The target is a cyclic nucleotide-binding domain-containing protein from Alphaproteobacteria. Its site combines helical residues (Ala64, Leu65, Leu66, Asp89, Ala90, Asp93), loop residues (Arg28 to Lys31, Asp67, Asp86, Asp87) and the strand residue Tyr33.

Target sequence: MEQILVAAATLPVSVLGPRAVLVNEGARTGKLYILKSGDLEVVRDGSTVAAIGDPGSVIGDMSALLDLPHSATVRTRNGAEVHVADDADAFLDAHPAAARHIAKLLAARLHKTTALLVDMRRQAKVREDQVMFDKIFALLE

The binder is a 115-residue nanobody.

Starting sequence: QVQLVESGGALVQPGGSLRLSCAASGFTISDARARWYRQAPGKEREWVAGMIPPLLGPSYEDSVKGRFTISRDDARNTVYLQMNSLKPEDTAVYYCNVHHGHTYWGQGTQVTVSS

Co-folded model of the target and the binder:
């Protein structure tokens, strides 16, 4: 956490009031966002599905790294300050510690997702579901 | 000297086609991440298309999908954007962006679609 905030201190800060949209679902901005202060919420299908309040939290890492659309809208609840890397590649090139931090975050997400899929496969009772999981695991290698 | 140079921007009528080129010098693009962005007056720069070989093939912003094609020619060290069925909404300065150990930007090329 501290190392990501040290790297982010070199970035411009965006100050957002209450209920301000940081990123829209489906957008591909090429930007990386790091929470400095305040709180954010993740919104999907009109419902809040997660909250983000820890300074150093990273928003938009998969989108920035792979040019994928954001999977959800992220907006403030009561307001927030965020560090903005307008060019995520340039920021990560300049800050290897930040890049290593994001690699660990992504590896942890993959580990958790894989563990869930293993549990779901163990509970699958029909052959069609078992075949589907085998295909999924072949893609995850 | 390392640089990216865009070319091919022009004034065209709606429904027309253009091919933009992004020629790289001073480095090889064969394993580089390549992207096209565009910026209309008074708007923020937006991502249009990109490729991340060999990890991911070409991808596109929804509004250009099916009309635009990103490609590259390794022998000419050049990235292309083929733009078909152009609309007035496609009017913008188009920028090439390449990442290969460093981030490189071109100077931009103006595309204007108007009747």
């Amino acid at each position: 956490m501290e190392q990501i905030l040290v790297a982010a201190a070199t970035l411009p800060v965006s100050v957002l009031g209450p209920r301000a949209v940081l990123v829209n679902e489906g957008a591909r901005t090429g930007k990386l966002y790091i929470l400095k202060s305040g709180d954010l919420e993740v919104v999907r299908d009109g419902s809040t599905v997660a909250a983000i309040g820890d300074p150093g939290s990273v928003i938009g890492d998969m989108s920035a790294l792979l040019d994928l659309p954001h999977s959800a809208t992220v907006r403030t609840r009561n307001g927030a300050e965020v560090h903005v890397a307008d060019d995520a590649d340039a920021f990560l090139d300049a800050h290897p510690a930040a890049a290593r931090h994001i690699a660990k975050l992504l590896a942890a997400r993959l580990h958790k997702t894989t563990a869930l899929l293993v549990d779901m496969r163990r509970q699958a009772k029909v052959r069609e579901d078992q075949v589907m999981f085998d295909k999924i695991f072949a893609l995850l290698e | 000297q390392v640089q990216l140079v865009e070319s091919g921007g022009a004034l065209v009528q709606p429904g027309g086609s253009l091919r933009l080129s992004c020629a790289a010098s001073g480095f090889t693009i064969s394993d580089a991440r390549a992207r096209w962005y565009r910026q209309a007056p008074g708007k923020e720069r937006e991502w249009v298309a990109g490729m991340i070989p060999p990890l991911l093939g070409p991808s596109y912003e929804d509004s250009v999908k099916g009309r635009f094609t990103i490609s590259r020619d390794d022998a000419r060290n050049t990235v292309y954007l083929q733009m078909n069925s152009l609309k007035p909404e496609d009017t913008a300065v188009y920028y090439c962006n390449v990442h290969h150990g460093h981030t490189y930007w071109g100077q931009g090329t103006q595309v204007t679609v108007s009747s």

Numbering runs sequentially along each chain and follows no antibody scheme. All structures and binding outcomes here are computational predictions, and none comes from an assay. Each mutant is built on and compared with the working design, the best one so far.

## H100T+H102G

In the binder's CDR3, His100 has no stable target contact and His102 only grazes target Asp93. In a word, the prediction is better, and both mutations are kept. The new residues engage the target no more than the old ones. Elsewhere, binder Arg45 gains a hydrogen bond to the backbone of target Thr29, while binder Thr103 loses one to that of target Ala90, suggesting a small shift in seating.

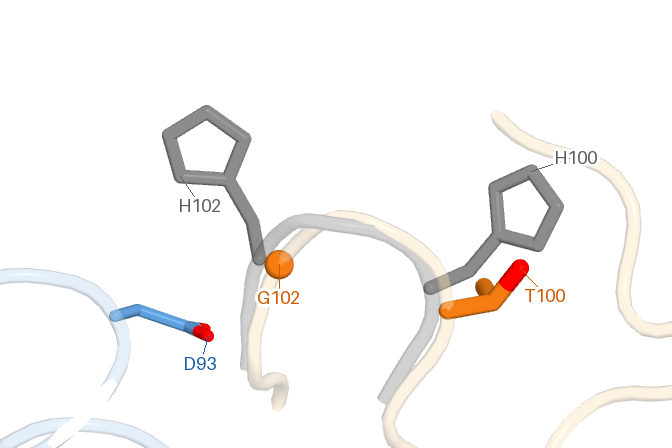
H100T+H102G near target Asp93, with old side chains gray, new ones orange and target residues blue. In every panel, a dashed line is a polar contact in that particular model; the text follows the consensus of the predictions, so the two can differ.

## R33Q+H99Y

Arg33, in CDR1, forms salt bridges with target Asp67 and Asp89, hydrogen-bonds to the Ala64 and Leu65 backbone, and rests against Leu65. His99, in CDR3, lies against target Asp89 and Asp93, hydrogen-bonding to the latter. With these mutations, predicted binding is greatly weakened. No reliable pose emerges, plausibly because neutral glutamine cannot replace the salt bridges, though the tyrosine may contribute.

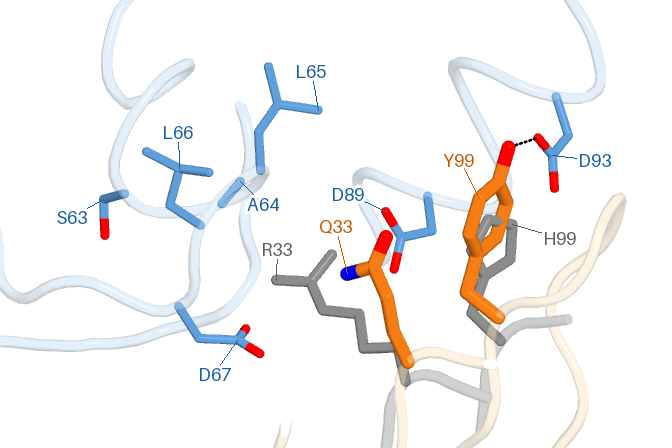
R33Q+H99Y with target Ala64, Leu65, Asp67, Asp89 and Asp93.

## P58T+T103S

Pro58, in CDR2, makes no lasting contact, while Thr103, in CDR3, now hydrogen-bonds to target Asp87 and leans on Ala90. The mutant is predicted to bind better and becomes the working design. Ser103 retains a hydroxyl and both interactions, and Thr58 adds none, so the contacts leave the gain unexplained.

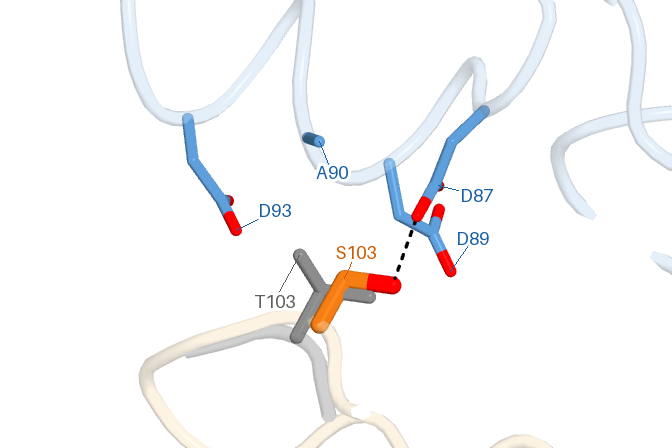
T103S with target Asp87, Asp89, Ala90 and Asp93.

## I52L+L56K

Ile52 and Leu56, in CDR2, both pack against target Leu66. The computed verdict is neutral, and neither mutation is adopted. Leu52 preserves the hydrophobic contact whereas Lys56 loses it, which suggests that the contact from position 56 is dispensable here.

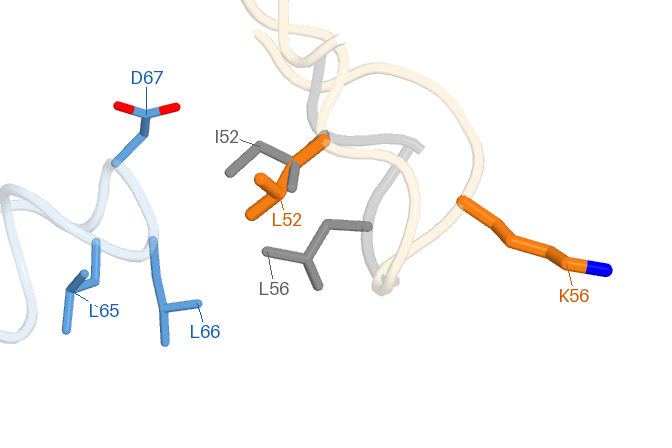
I52L+L56K with target Leu65, Leu66 and Asp67.

## I52S+H99R

Binder Ile52 rests on target Leu66, and binder His99 on target Asp89 and Asp93. When both are replaced, modelled binding falls sharply, with no dependable pose. Serine offers little to a leucine, and arginine, despite its complementary charge, may fit poorly in the histidine's place.

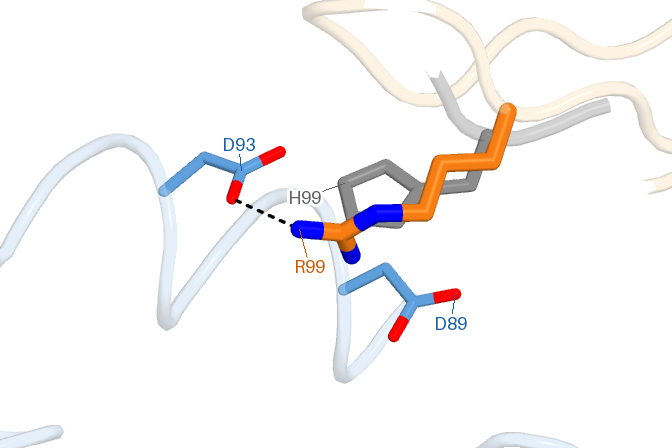
H99R with target Asp89 and Asp93.

## R33H+R35H

Both CDR1 arginines pair with target Asp67 and Asp89, and Arg33 also bonds to the target backbone. The mutant is predicted to bind far worse and cannot be placed with confidence. Histidine is shorter and mostly uncharged at neutral pH, so it probably cannot satisfy these carboxylates.

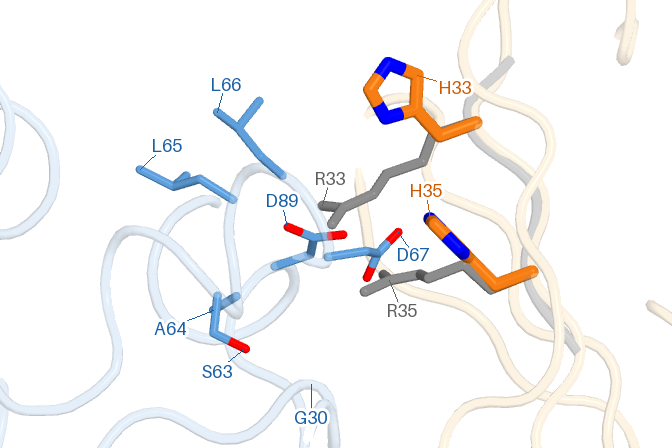
R33H+R35H laid onto the working design's pose, with target Ala64, Leu65, Asp67 and Asp89.

## R33H+H99M

Binder Arg33 bridges target Asp67 and Asp89, while binder His99 bonds to target Asp93. In short, the prediction is far worse. The binding geometry is uncertain, but the loss of both a positive charge and a polar ring beside acidic residues is a likely cause.

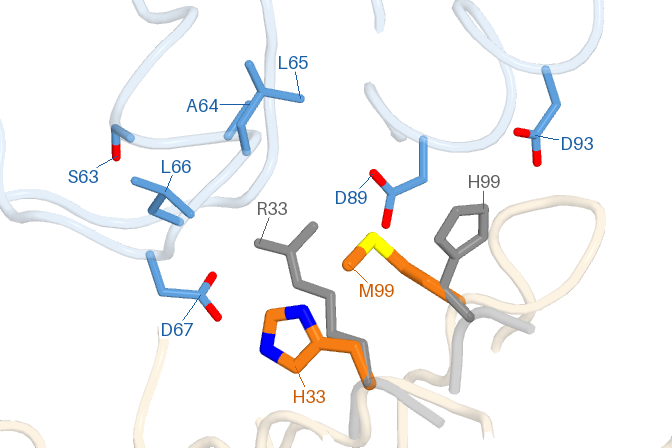
R33H+H99M laid onto the working design's pose, with target Asp67, Asp89 and Asp93.

## R35W+I52Y

Aromatic rings replace binder Arg35, the partner of target Asp67 and Asp89, and binder Ile52, which contacts target Leu66. Once they are introduced, computed binding is much weaker, and no convincing pose remains. Tryptophan cannot form salt bridges, and either ring might crowd the interface.

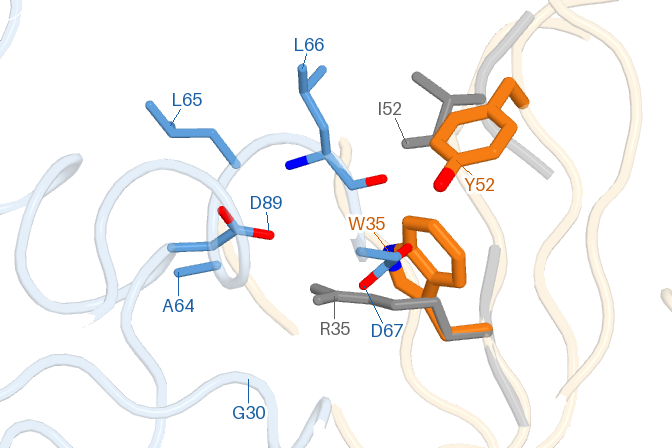
R35W+I52Y laid onto the working design's pose, with target Leu66, Asp67 and Asp89.

## L55I+G101S

Leu55, in CDR2, has no persistent contact, and Gly101, in CDR3, just brushes target Asp93. This mutant is expected to bind better, and both mutations are carried forward. Contacts at these positions are unchanged, but binder His99 adds a hydrogen bond to target Asp89, and binder Arg33 stops packing against target Leu65. A subtle loop adjustment may position the histidine more favorably.

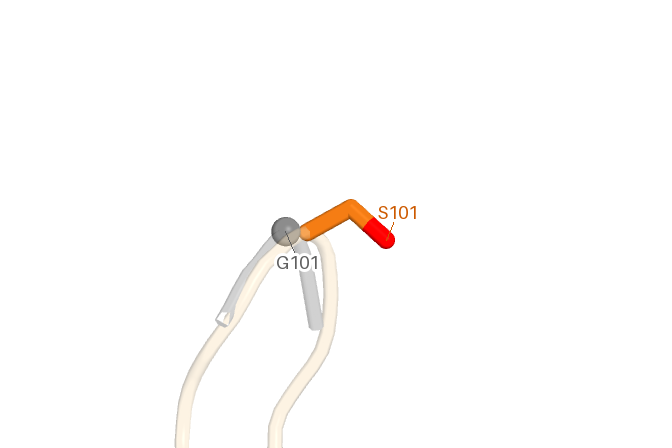
G101S, with no target residue near enough to draw.

## R33S+L56I

Binder Arg33 holds target Asp67, Asp89 and the backbone of Ala64 and Leu65, while binder Leu56 meets target Leu66. The prediction, in a word, is worse. Ser33 has no stable contact and Ile56 only skims Leu66. New packing, of binder Tyr37 on target Gly30 and binder Ile52 on target Asp67, apparently cannot compensate.

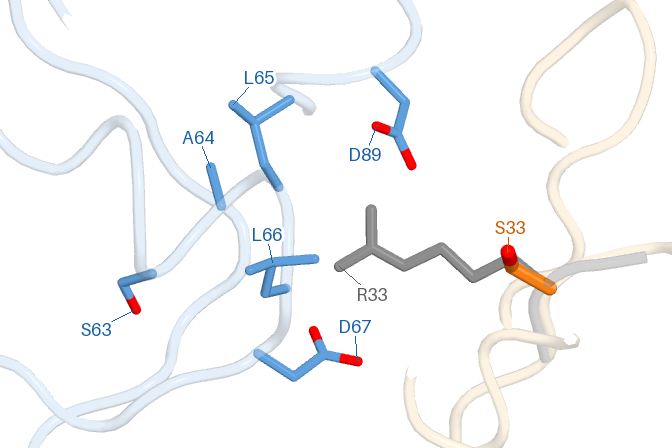
R33S with target Ala64, Leu65, Asp67 and Asp89.

## I52N+H99Y

Binder Ile52 sits against target Leu66, and binder His99 now hydrogen-bonds to both target Asp89 and Asp93. With this pair in the working design, predicted binding is weakened. Asn52 merely grazes Leu66 and Asp67, while Tyr99 keeps the packing and the Asp93 bond but loses the Asp89 bond. Binder Trp47 and Leu56 also lose their packing on target Asp67 and Leu66, respectively. Looser packing and the missing hydrogen bond may both matter.

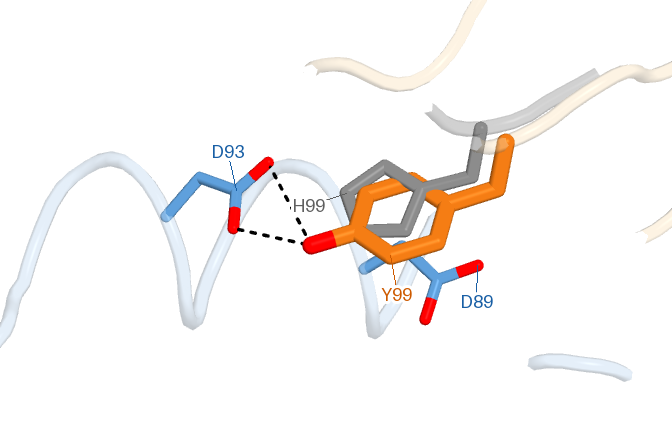
H99Y with target Asp89 and Asp93.

## R35K+H99Y

Binder Arg35 spans target Asp67 and Asp89, and binder His99 spans target Asp89 and Asp93. The mutant binds far worse in the model. Lys35 pairs only with Asp67, and Tyr99 hydrogen-bonds only to Asp93. Binder Arg33 also loses its bond to target Ala64, and binder Trp47 and Ile52 their packing on target Asp67 and Leu66. Charge alone seems insufficient: arginine's broad guanidinium can link neighboring carboxylates more readily than lysine's amine.

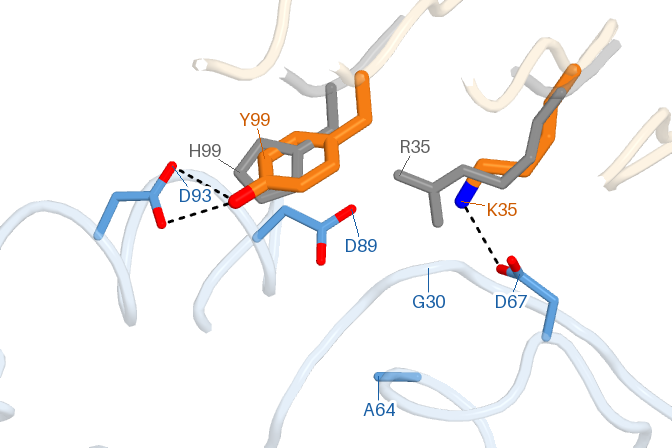
R35K+H99Y with target Asp67, Asp89 and Asp93.

## R33G+I52L

These mutations replace binder Arg33, bound to target Asp67, Asp89 and nearby backbone, and binder Ile52, beside target Leu66. Put briefly, the computed outcome is far worse. Gly33 makes no lasting contact, and Leu52 still meets Leu66, though binder Leu56 no longer does. Since I52L is tolerated alongside L56K, the missing arginine is the likelier cause.

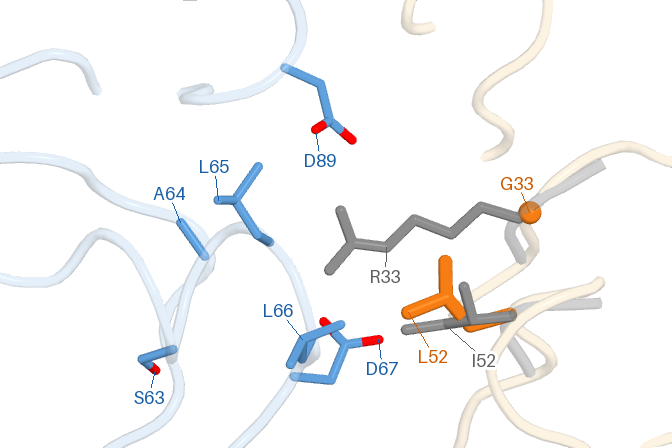
R33G+I52L with target Ala64, Leu65, Leu66, Asp67 and Asp89.

## R33Y+R35K

The binder's Arg33 and Arg35 share target Asp67 and Asp89. When tyrosine and lysine take their places, predicted binding drops steeply and no trustworthy pose is found. A phenol and an amine probably cannot reproduce the arginines' charge and hydrogen-bond geometry.

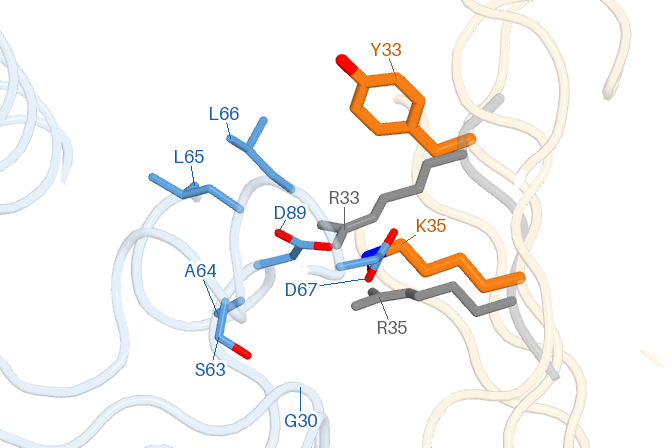
R33Y+R35K with target Ala64, Leu65, Asp67 and Asp89.

## D31G+A34I

Neither Asp31 nor Ala34, in CDR1, touches the target consistently. The mutant is predicted to bind better and becomes the working design. Gly31 and Ile34 make no stable contact either, so any explanation is tentative. Removing a negative charge may ease the approach to an acidic site, or isoleucine may steady the segment carrying both arginines.

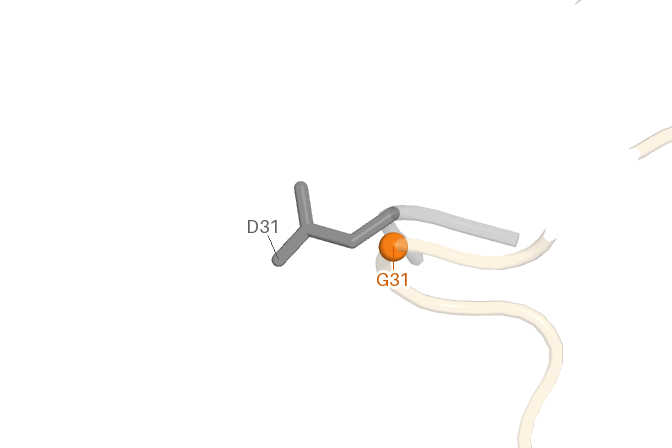
D31G, with no target residue within drawing range.

## R35H+S101Y

Binder Arg35 pairs with target Asp67 and Asp89, and binder Ser101 lightly touches target Asp93. The modelled verdict is far worse, without a well-defined pose. Lost salt bridges would fit the other Arg35 mutants, although the bulk of Tyr101 could also interfere.

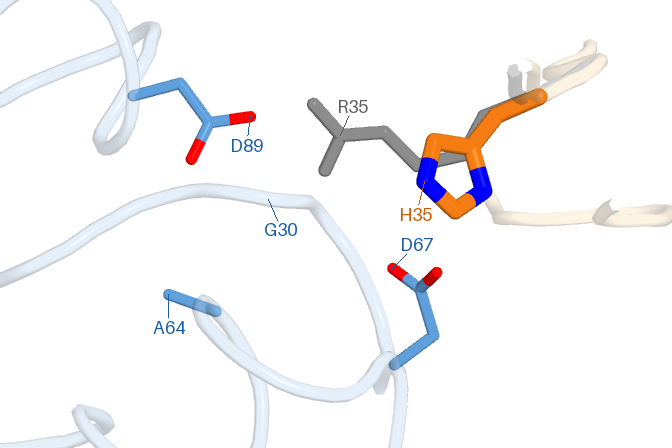
R35H laid onto the working design's pose, with target Gly30, Ala64, Asp67 and Asp89.

## L56T+H99R

Binder Leu56 leans on target Leu66, and binder His99 bonds to target Asp89 and Asp93. Introducing these mutations greatly weakens predicted binding and leaves the pose unresolved. Because position 56 gives up its contact without evident cost in I52L+L56K, suspicion falls mainly on the long arginine at 99.

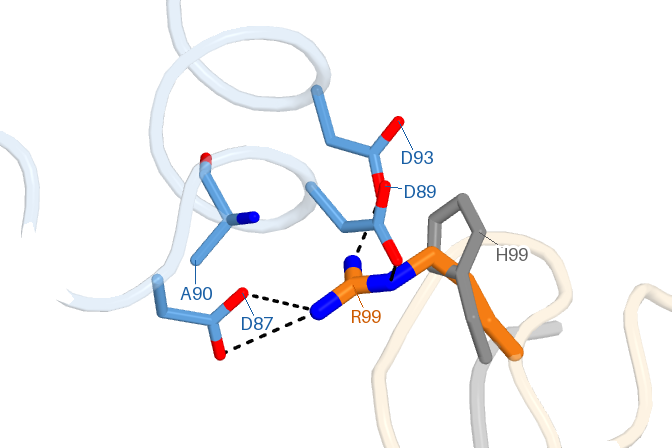
H99R with target Asp87, Asp89, Ala90 and Asp93.

## The design and its site

The best design carries D31G+A34I+L55I+P58T+H100T+G101S+H102G+T103S. It is predicted to bind far better than the starting nanobody, with a confidently modelled interface.

Final sequence: QVQLVESGGALVQPGGSLRLSCAASGFTISGARIRWYRQAPGKEREWVAGMIPPILGTSYEDSVKGRFTISRDDARNTVYLQMNSLKPEDTAVYYCNVHTSGSYWGQGTQVTVSS

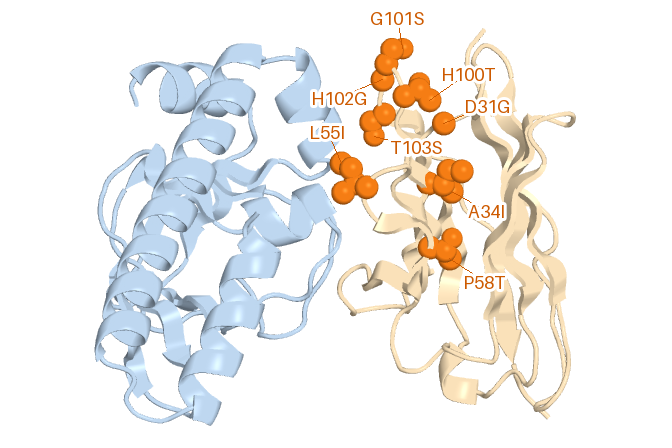
The whole final complex, with the target pale blue, the binder pale orange and side chains that differ from the start as orange spheres.

The predictions favor arginine at binder positions 33 and 35, sharing target Asp67 and Asp89, and histidine at 99, hydrogen-bonding to target Asp89 and Asp93. Every mutant that alters one of these fares worse, although none changes a single residue alone. Against target Leu66, they favor isoleucine or leucine at binder position 52, while 56 appears more forgiving.

Around this core, a small hydroxyl side chain at binder position 103 joins Trp105 in bonding to target Asp87. The binder's framework also contributes, though no mutant tests it: Tyr37 and Glu44 meet target Thr29, Arg45 pairs with target Asp86, and Trp47 engages target Arg28 and Asp67.

The predicted gains come from mostly modest changes beside the core, at positions that generally touch the target little or not at all. The predictions argue against replacing either arginine, even with lysine at 35, against exchanging His99 for tyrosine, methionine or arginine, and, less certainly, against polar or bulky residues at 52.